Side-chain changes in a nanobody against a PanZ family protein

The target is an acetyl-CoA sensor PanZ family protein from Gammaproteobacteria.

Target sequence: MPVNLEWLGQPSKQDIIDLDKLYGDAPQSWISDASLGSNWALEKTQQGNQVALGRFNDRIVCAAILVGQSEISDSTYDYQIDQICVREVTRERGVAKQLMVRIVQWAKAHEKSLYIEGDDPRLNGLYELGFTQYLQGWRYMPL

Starting nanobody (VHH), numbered sequentially along the chain: DVQLQASGGGSVQAGGSLRLSCVASQNLPLDVDVGWYRQVPGSQRERVALIVPRRIKYAGSVEGRFTISRDNAKNSIYLQMNNLKPEDSAVYYCRAVGLTDYWGQGTQVTVSS

Predicted structure:
């Protein structure tokens, strides 16, 4: 199931529907006082972050938040990847992995470093994408 | 546990130079990132210079004037600061980061016009 990377800009009406469905499947533990959805994703871009979209057959099937670290901040990486989400109907088809492959390809091409925090065993596959252990998670450094 | 000791700060006239030093209490592996950061009271700490694998990064405001270097035989990290400006006045902190994040205590740099 080939997934194409795209960055959230001005979403179409269908994109808004797809984003709302996508985040409707998110674990309840991600929700504090605000509903996740298209408005929340757009607010992330307005806050200086990037929202990576995975598209298949013109439909958004996954997304991830790339949290920007200003070049003058105390970060040692350019972006932290957060909240990878996959539409329920496309789960178990390798969609999240495909999105991550595309993000890493983009990061290599643009000389950007990436960080993913966490010790979840599902993250162990990041070694195959060139991540190494770093702080409380995993870091990709472009070669 | 690694301890970082920063030194070499002081007062200098604009256009002058200073060399900051940071000594680690034990050897830092080559894959540990090392850097210098600075903070003015009331502001967030900012990255000045950073050595990561295969790359050195500088803040735009210091590029061409500051040079970070590392001497692994001496467990030391340096920041050569040339053509100093009043806006470079800050407390400068060294940092070493890998699986653990270590910070030095800081050294004050004051540049007068």
């Amino acid at each position: 199931m080939p997934v194409n990377l795209e960055w959230l800009g001005q979403p179409s009406k269908q994109d808004i529907i797809d984003l709302d469905k996508l985040y409707g499947d998110a674990p309840q533990s991600w929700i504090s006082d605000a509903s996740l959805g298209s408005n929340w994703a757009l607010e992330k871009t307005q806050q200086g972050n990037q929202v990576a979209l995975g598209r298949f057959n013109d439909r958004i099937v996954c997304a991830a938040i790339l949290v920007g670290q200003s070049e003058i901040s105390d970060s040692t990486y350019d972006y932290q990847i957060d909240q990878i989400c996959v539409r329920e109907v496309t789960r178990e088809r390798g969609v999240a992995k495909q999105l991550m492959v595309r993000i890493v390809q983009w990061a290599k091409a643009h000389e950007k470093s990436l960080y993913i925090e966490g010790d979840d065993p599902r993250l162990n596959g990041l070694y195959e994408l060139g991540f190494t252990q770093y702080l409380q998670g995993w870091r990709y450094m472009p070669l | 546990d690694v301890q970082l000791q920063a030194s070499g700060g002081g007062s200098v006239q604009a256009g002058g130079s200073l060399r900051l030093s940071c000594v680690a209490s034990q050897n830092l592996p080559l894959d540990v990132d090392v850097g210098w950061y600075r903070q003015v009271p009331g502001s967030q700490r900012e990255r000045v210079a950073l050595i990561v694998p295969r790359r050195i990064k500088y803040a735009g405001s210091v590029e061409g004037r500051f040079t970070i270097s590392r001497d692994n035989a001496k467990n030391s990290i340096y920041l050569q600061m040339n053509n100093l400006k009043p806006e470079d006045s800050a407390v400068y902190y060294c940092r070493a980061v890998g699986l653990t994040d270590y910070w030095g205590q800081g050294t004050q740099v004051t540049v007068s016009s």

Every structure and outcome here is a computed prediction, and none has been measured.

Round 1. The starting design is the first parent, and it receives P53L, V97A and L99R. In CDR2, P53 only grazes target R139 and M141. In CDR3, V97 rests against target Y134 and L135, and L99 against target Q133. The variant ranks far lower, and the parent stays. No reliable binding geometry emerges, so there are no new contacts to inspect. Shortening valine to alanine plausibly gives up hydrophobic contact, but the three changes cannot be judged separately.

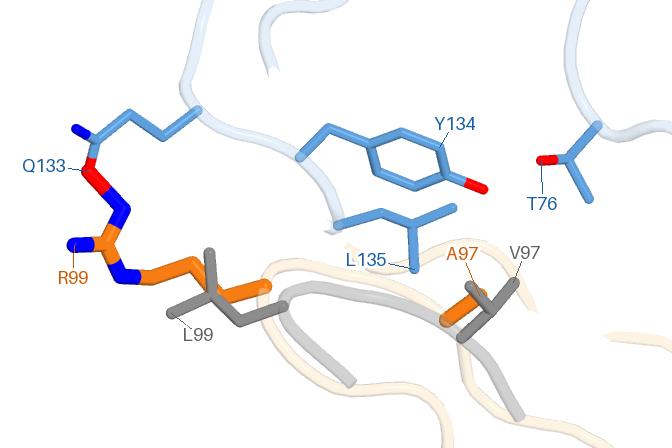
L99R and V97A near target T76, Q133, Y134 and L135, with old side chains in gray, new ones in orange and target residues in blue. Throughout, dashed lines are the polar contacts of just the one model drawn; only those that persist from model to model count as bonds in the text.

Round 2. The changes are R54Y in CDR2, with V97M and D101N in CDR3. V97 sits on target Y134 and L135, while R54 just brushes target L143 and D101 target L135. This variant is expected to be a much weaker binder and is dropped. The prediction cannot place it with confidence. Methionine may be too long for the space valine fills, although the removal of two charged side chains could also matter.

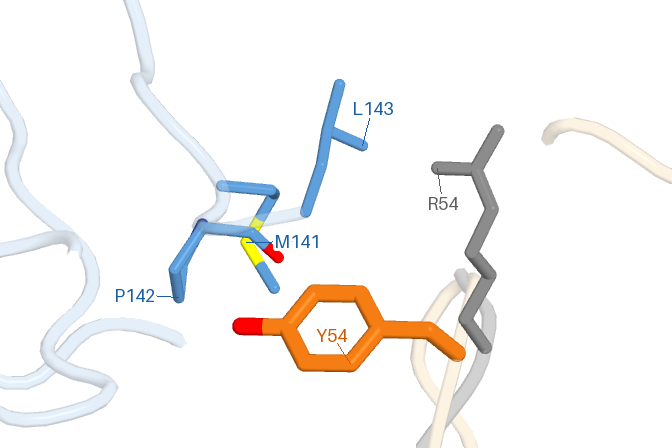
R54Y, overlaid on the parent's pose, beside target M141, P142 and L143.

Round 3. V52Q in CDR2 is paired with G98N in CDR3. V52 lies against target M141, and the backbone of G98 hydrogen-bonds to that of target L135. The variant is superior by the score and becomes the parent. Q52 keeps the M141 contact and adds a hydrogen bond to the backbone of target T76, while N98 preserves the bond to L135. Nearby, binder R55 gains a salt bridge with target D78 and a hydrogen bond to target S113. Glutamine probably suits this spot because its carbon stem can lie against methionine while its amide reaches a polar partner, though neither change is tested alone.

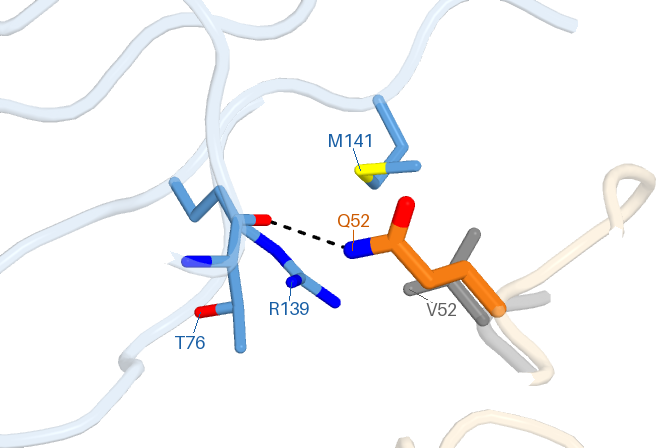
V52Q with target T76, R139 and M141.

Round 4. The new parent takes P53L and N98M. P53 is at the fringe of target R139 and M141, and N98 makes the backbone hydrogen bond to target L135. The result is markedly inferior by the score, so the parent is retained. The variant has no dependable pose. Since the bond at position 98 needs no side chain, a long hydrophobic one may simply crowd the loop, but an effect of replacing the proline cannot be excluded.

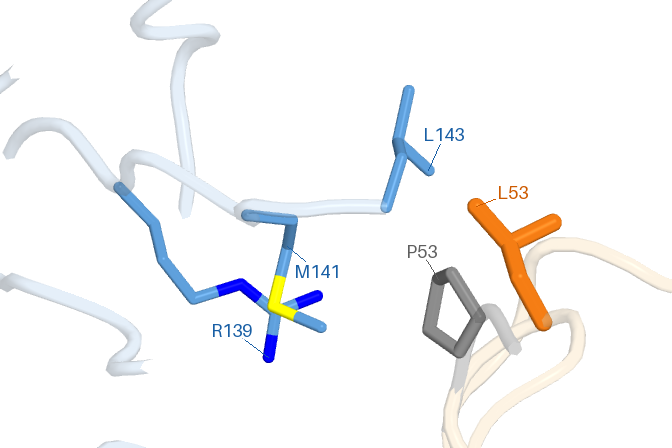
P53L with target R139, M141 and L143.

Round 5. This round combines L30D, P53L and N98G. L30, in CDR1, has no persistent contact with the target, P53 skims target R139 and M141, and N98 bonds through its backbone to target L135. The variant is expected to be a stronger binder, and all three changes pass into the next parent. D30 still makes no lasting contact, L53 only grazes M141, and the restored G98 keeps the backbone bond. Binder D33 now also lies against target Y134, while binder R55 loses its hydrogen bond to target S113. These small shifts do not clearly explain the gain. Leucine is evidently acceptable at position 53 here, which suggests that the losses in rounds 1 and 4 depend on its companion changes.

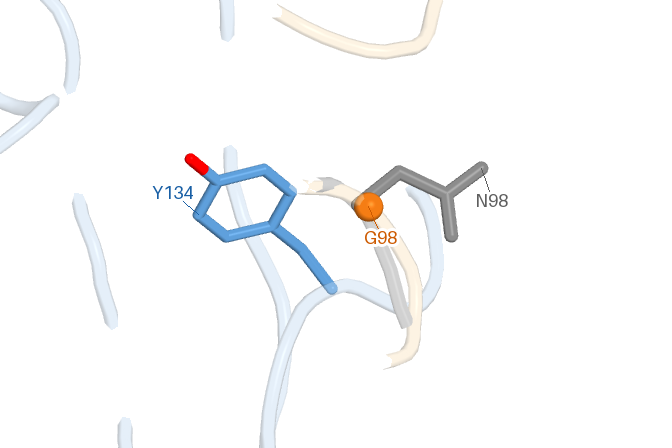
N98G beside target Y134.

Round 6. Q52M and R95Y are made together. Q52 bonds to the backbone of target T76 and touches target M141, and R95, in CDR3, hydrogen-bonds to the backbone of target D74. The variant ranks far lower and is set aside. No convincing complex is predicted. Methionine lacks glutamine's amide, and tyrosine lacks arginine's charge and flexibility, so both bonds to the target's loop may be lost.

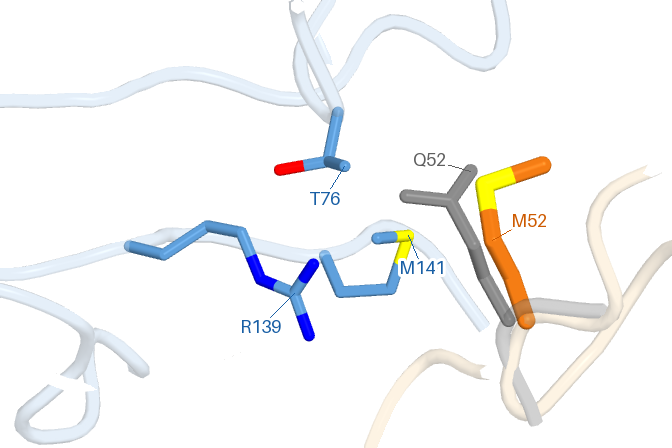
Q52M, overlaid on the parent's pose, with target T76, R139 and M141.

Round 7. Q52V restores the original valine, and G98H accompanies it. In the parent, Q52 contacts target T76 and M141, and G98 pairs with the backbone of target L135. A much weaker binder is predicted, and the parent stands. V52 still touches M141 but makes no bond to T76, while H98 keeps the backbone bond and leans on target Y134. Binder Y37 gains contact with target D74, including a hydrogen bond to its backbone. However, binder R45 loses the parent's salt bridge to D74, and binder R55 loses both its salt bridge to target D78 and its contact with M141. Read alongside round 3, this suggests that Q52 helps position R55, although the histidine could also be shifting the interface.

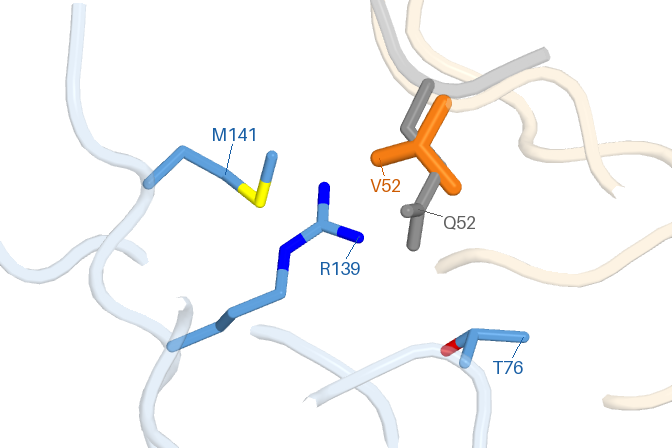
Q52V with target T76, R139 and M141.

Round 8. Two leucines become lysines, in L53K and L99K. L53 lightly touches target M141, and L99 rests on target Q133. By the score this variant is far inferior, and neither change is kept. K53 grazes target L143, K99 stays on Q133, and binder D101 settles against target L135. In the binder's framework, R45 loses its backbone hydrogen bond with target S73 and its salt bridge with target D74, and W103 also leaves D74. The lost contacts lie away from the changed residues, so the added charges may alter how the whole nanobody sits.

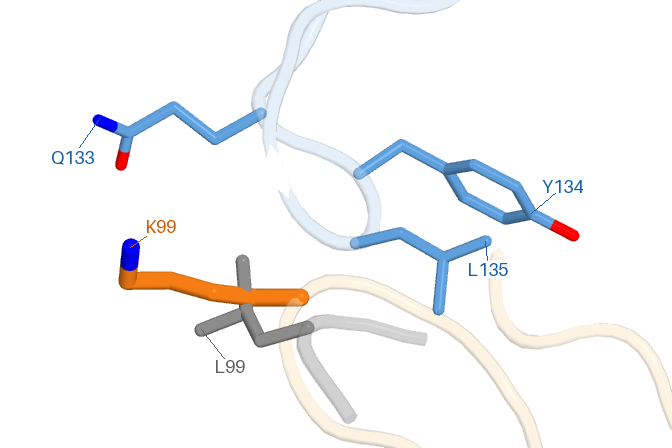
L99K with target Q133, Y134 and L135.

Round 9. CDR3 receives R95S and D101E. R95 bonds to the backbone of target D74, whereas D101 hardly reaches target L135. The variant ranks much lower, leaving the parent in place. S95 has no steady partner, and E101 remains at the edge of L135. Binder R47 gains contact with D74 and binder R55 bonds to the backbone of target E111, but binder R45 and W103 lose the same contacts as in round 8. Serine is probably too short to replace arginine, and losing a positive charge near the acidic D74 may loosen that side of the interface.

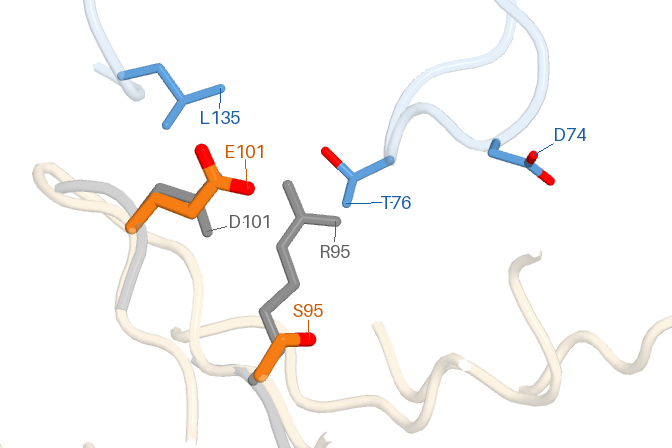
R95S and D101E with target D74, T76 and L135.

Round 10. Q52V, L99R and D101E are combined. Q52 engages target T76 and M141, L99 lies on target Q133, and D101 brushes target L135. The variant is expected to be a far weaker binder and is not carried forward. Its position on the target is uncertain. Valine cannot supply the side-chain bond to T76, and arginine may suit position 99 poorly. Every variant with a positive charge there fares badly, though always in the company of other changes.

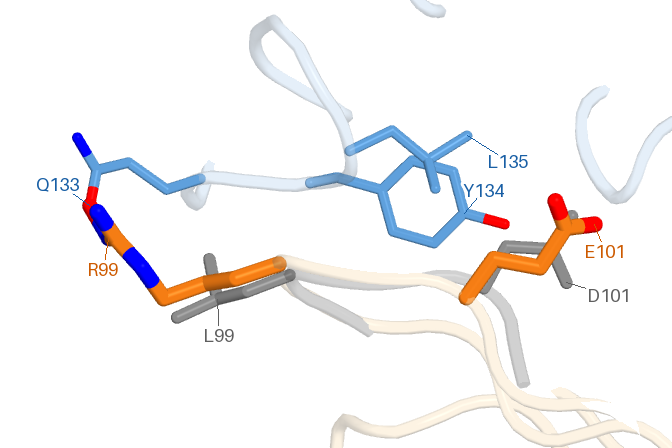
L99R and D101E with target Q133, Y134 and L135.

Round 11. The changes are Q52R and G98F. Q52 spans target T76 and M141, and G98 meets target L135 backbone to backbone. The outcome is greatly inferior by the score, and the parent is unchanged. The prediction settles on no trustworthy arrangement. Arginine may overshoot the distance that glutamine bridges, and a phenyl ring in place of glycine may hinder the close approach of CDR3.

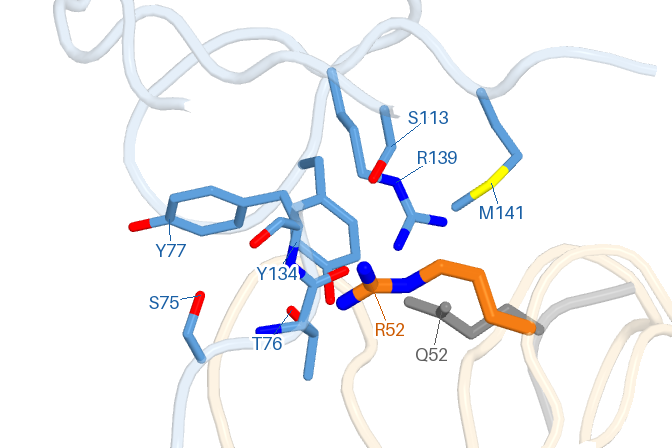
Q52R, overlaid on the parent's pose, among target residues including S75, T76, R139 and M141.

Round 12. Q52T, R55Y and G98Y come together. Q52 bonds to target T76, R55 forms a salt bridge with target D78, and both touch target M141. G98 bonds to target L135. This variant ranks far below the parent and is discarded. It yields no reliable contacts. Tyrosine cannot replace a salt bridge, threonine may fall short of T76, and position 98 again carries a large ring, so several causes are plausible.

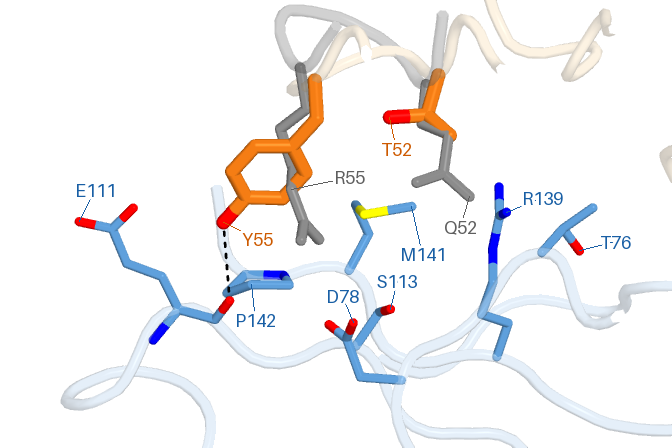
R55Y and Q52T among target residues including T76, D78, S113 and M141.

Round 13. D33M in CDR1 is paired with R55F. D33 lies against target Y134, hydrogen-bonds to it and forms a salt bridge with target R139, while R55 contacts target D78 and M141. Predicted binding is much weaker, so the parent remains. No well-defined complex appears. Both changes put a hydrophobic group where the parent pairs opposite charges, which probably leaves target R139 and D78 less well satisfied.

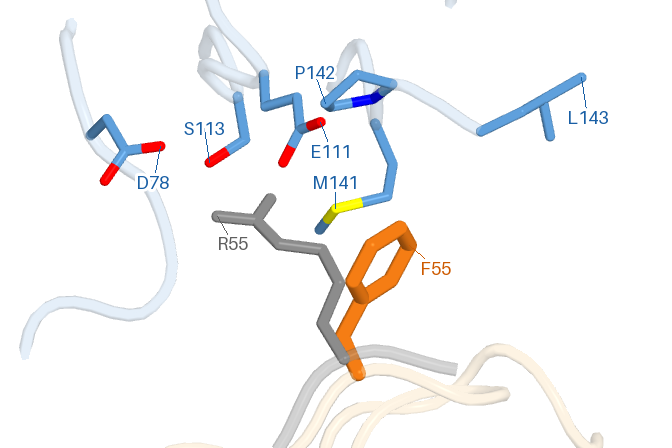
R55F, overlaid on the parent's pose, among target residues including D78, E111, S113 and M141.

Round 14. CDR3 takes R95G and T100F. R95 supplies a hydrogen bond to the backbone of target D74, and T100 makes only glancing contact with target L135. The variant is far inferior by the score and is dropped. It cannot be placed reliably. Glycine removes the bonding side chain altogether, a likely cost in view of rounds 6 and 9, though the bulk of phenylalanine may contribute.

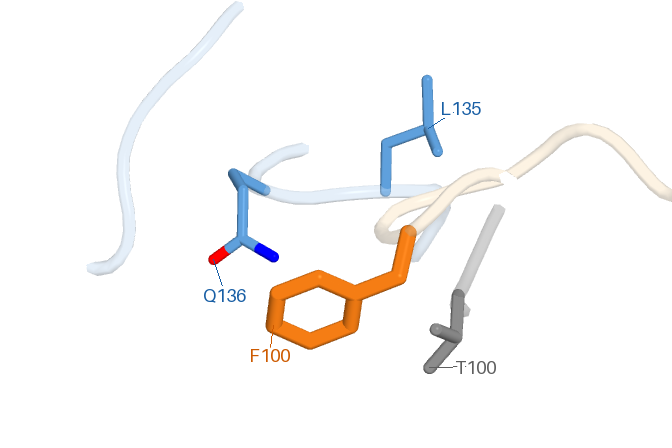
T100F, overlaid on the parent's pose, beside target L135 and Q136.

Round 15. D33E is combined with R95Y. D33 engages target Y134 and R139, and R95 bonds to the backbone of target D74. The variant ranks much lower, and the parent is kept. Its binding geometry is again unresolved. Glutamate retains the charge but reaches farther, which may misalign it. Because R95Y also appears in the large loss of round 6, this result says little about D33E alone.

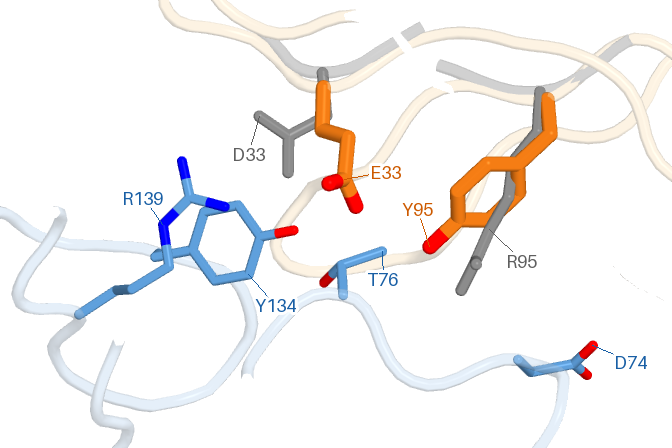
D33E and R95Y, overlaid on the parent's pose, with target D74, T76, Y134 and R139.

The best design overall is the one from round 5, which differs from the start by L30D, V52Q and P53L. It ranks far higher than the starting design, and its interface is predicted with moderate confidence.

Final sequence: DVQLQASGGGSVQAGGSLRLSCVASQNLPDDVDVGWYRQVPGSQRERVALIQLRRIKYAGSVEGRFTISRDNAKNSIYLQMNNLKPEDSAVYYCRAVGLTDYWGQGTQVTVSS

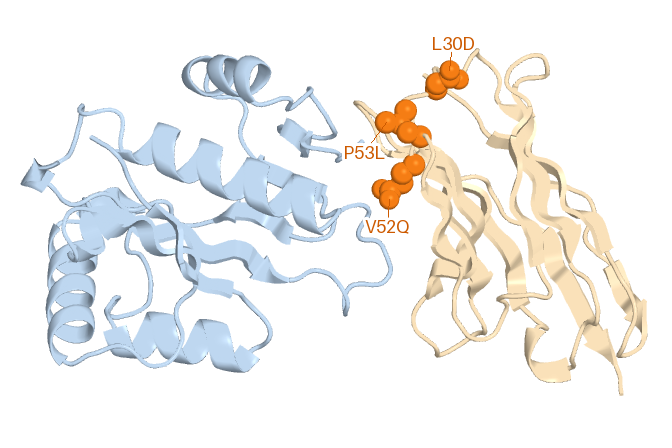
The whole final complex, with the target in pale blue, the binder in pale orange and the side chains from L30D, V52Q and P53L as orange spheres.

The predictions favor a binder that meets the target's acidic stretch from S73 to D78 with positive charges and hydrogen-bonding groups. Binder R45 pairs with target D74, and binder R55 and K57 with target D78. Binder R95, R47 and Q52 bond to the backbone of target D74, S75 and T76, respectively, while binder W103 rests against D74. Glutamine is the favored residue at binder position 52, apparently because it makes that bond while staying against target M141.

Across the rest of the site, the predictions favor aspartate at binder position 33, facing target Y134 and R139, and modest hydrophobic side chains in CDR3, with V97 on target Y134 and L135 and L99 on target Q133. Binder position 98 contributes through its backbone, and glycine or asparagine appears acceptable. Binder D30 and L53 belong to the best design but have no clear contact role. The changes to avoid, all inferred from combinations, are bulky residues at 98, positive charges at 99, resizing V97, and replacing D33, Q52, R55 or R95.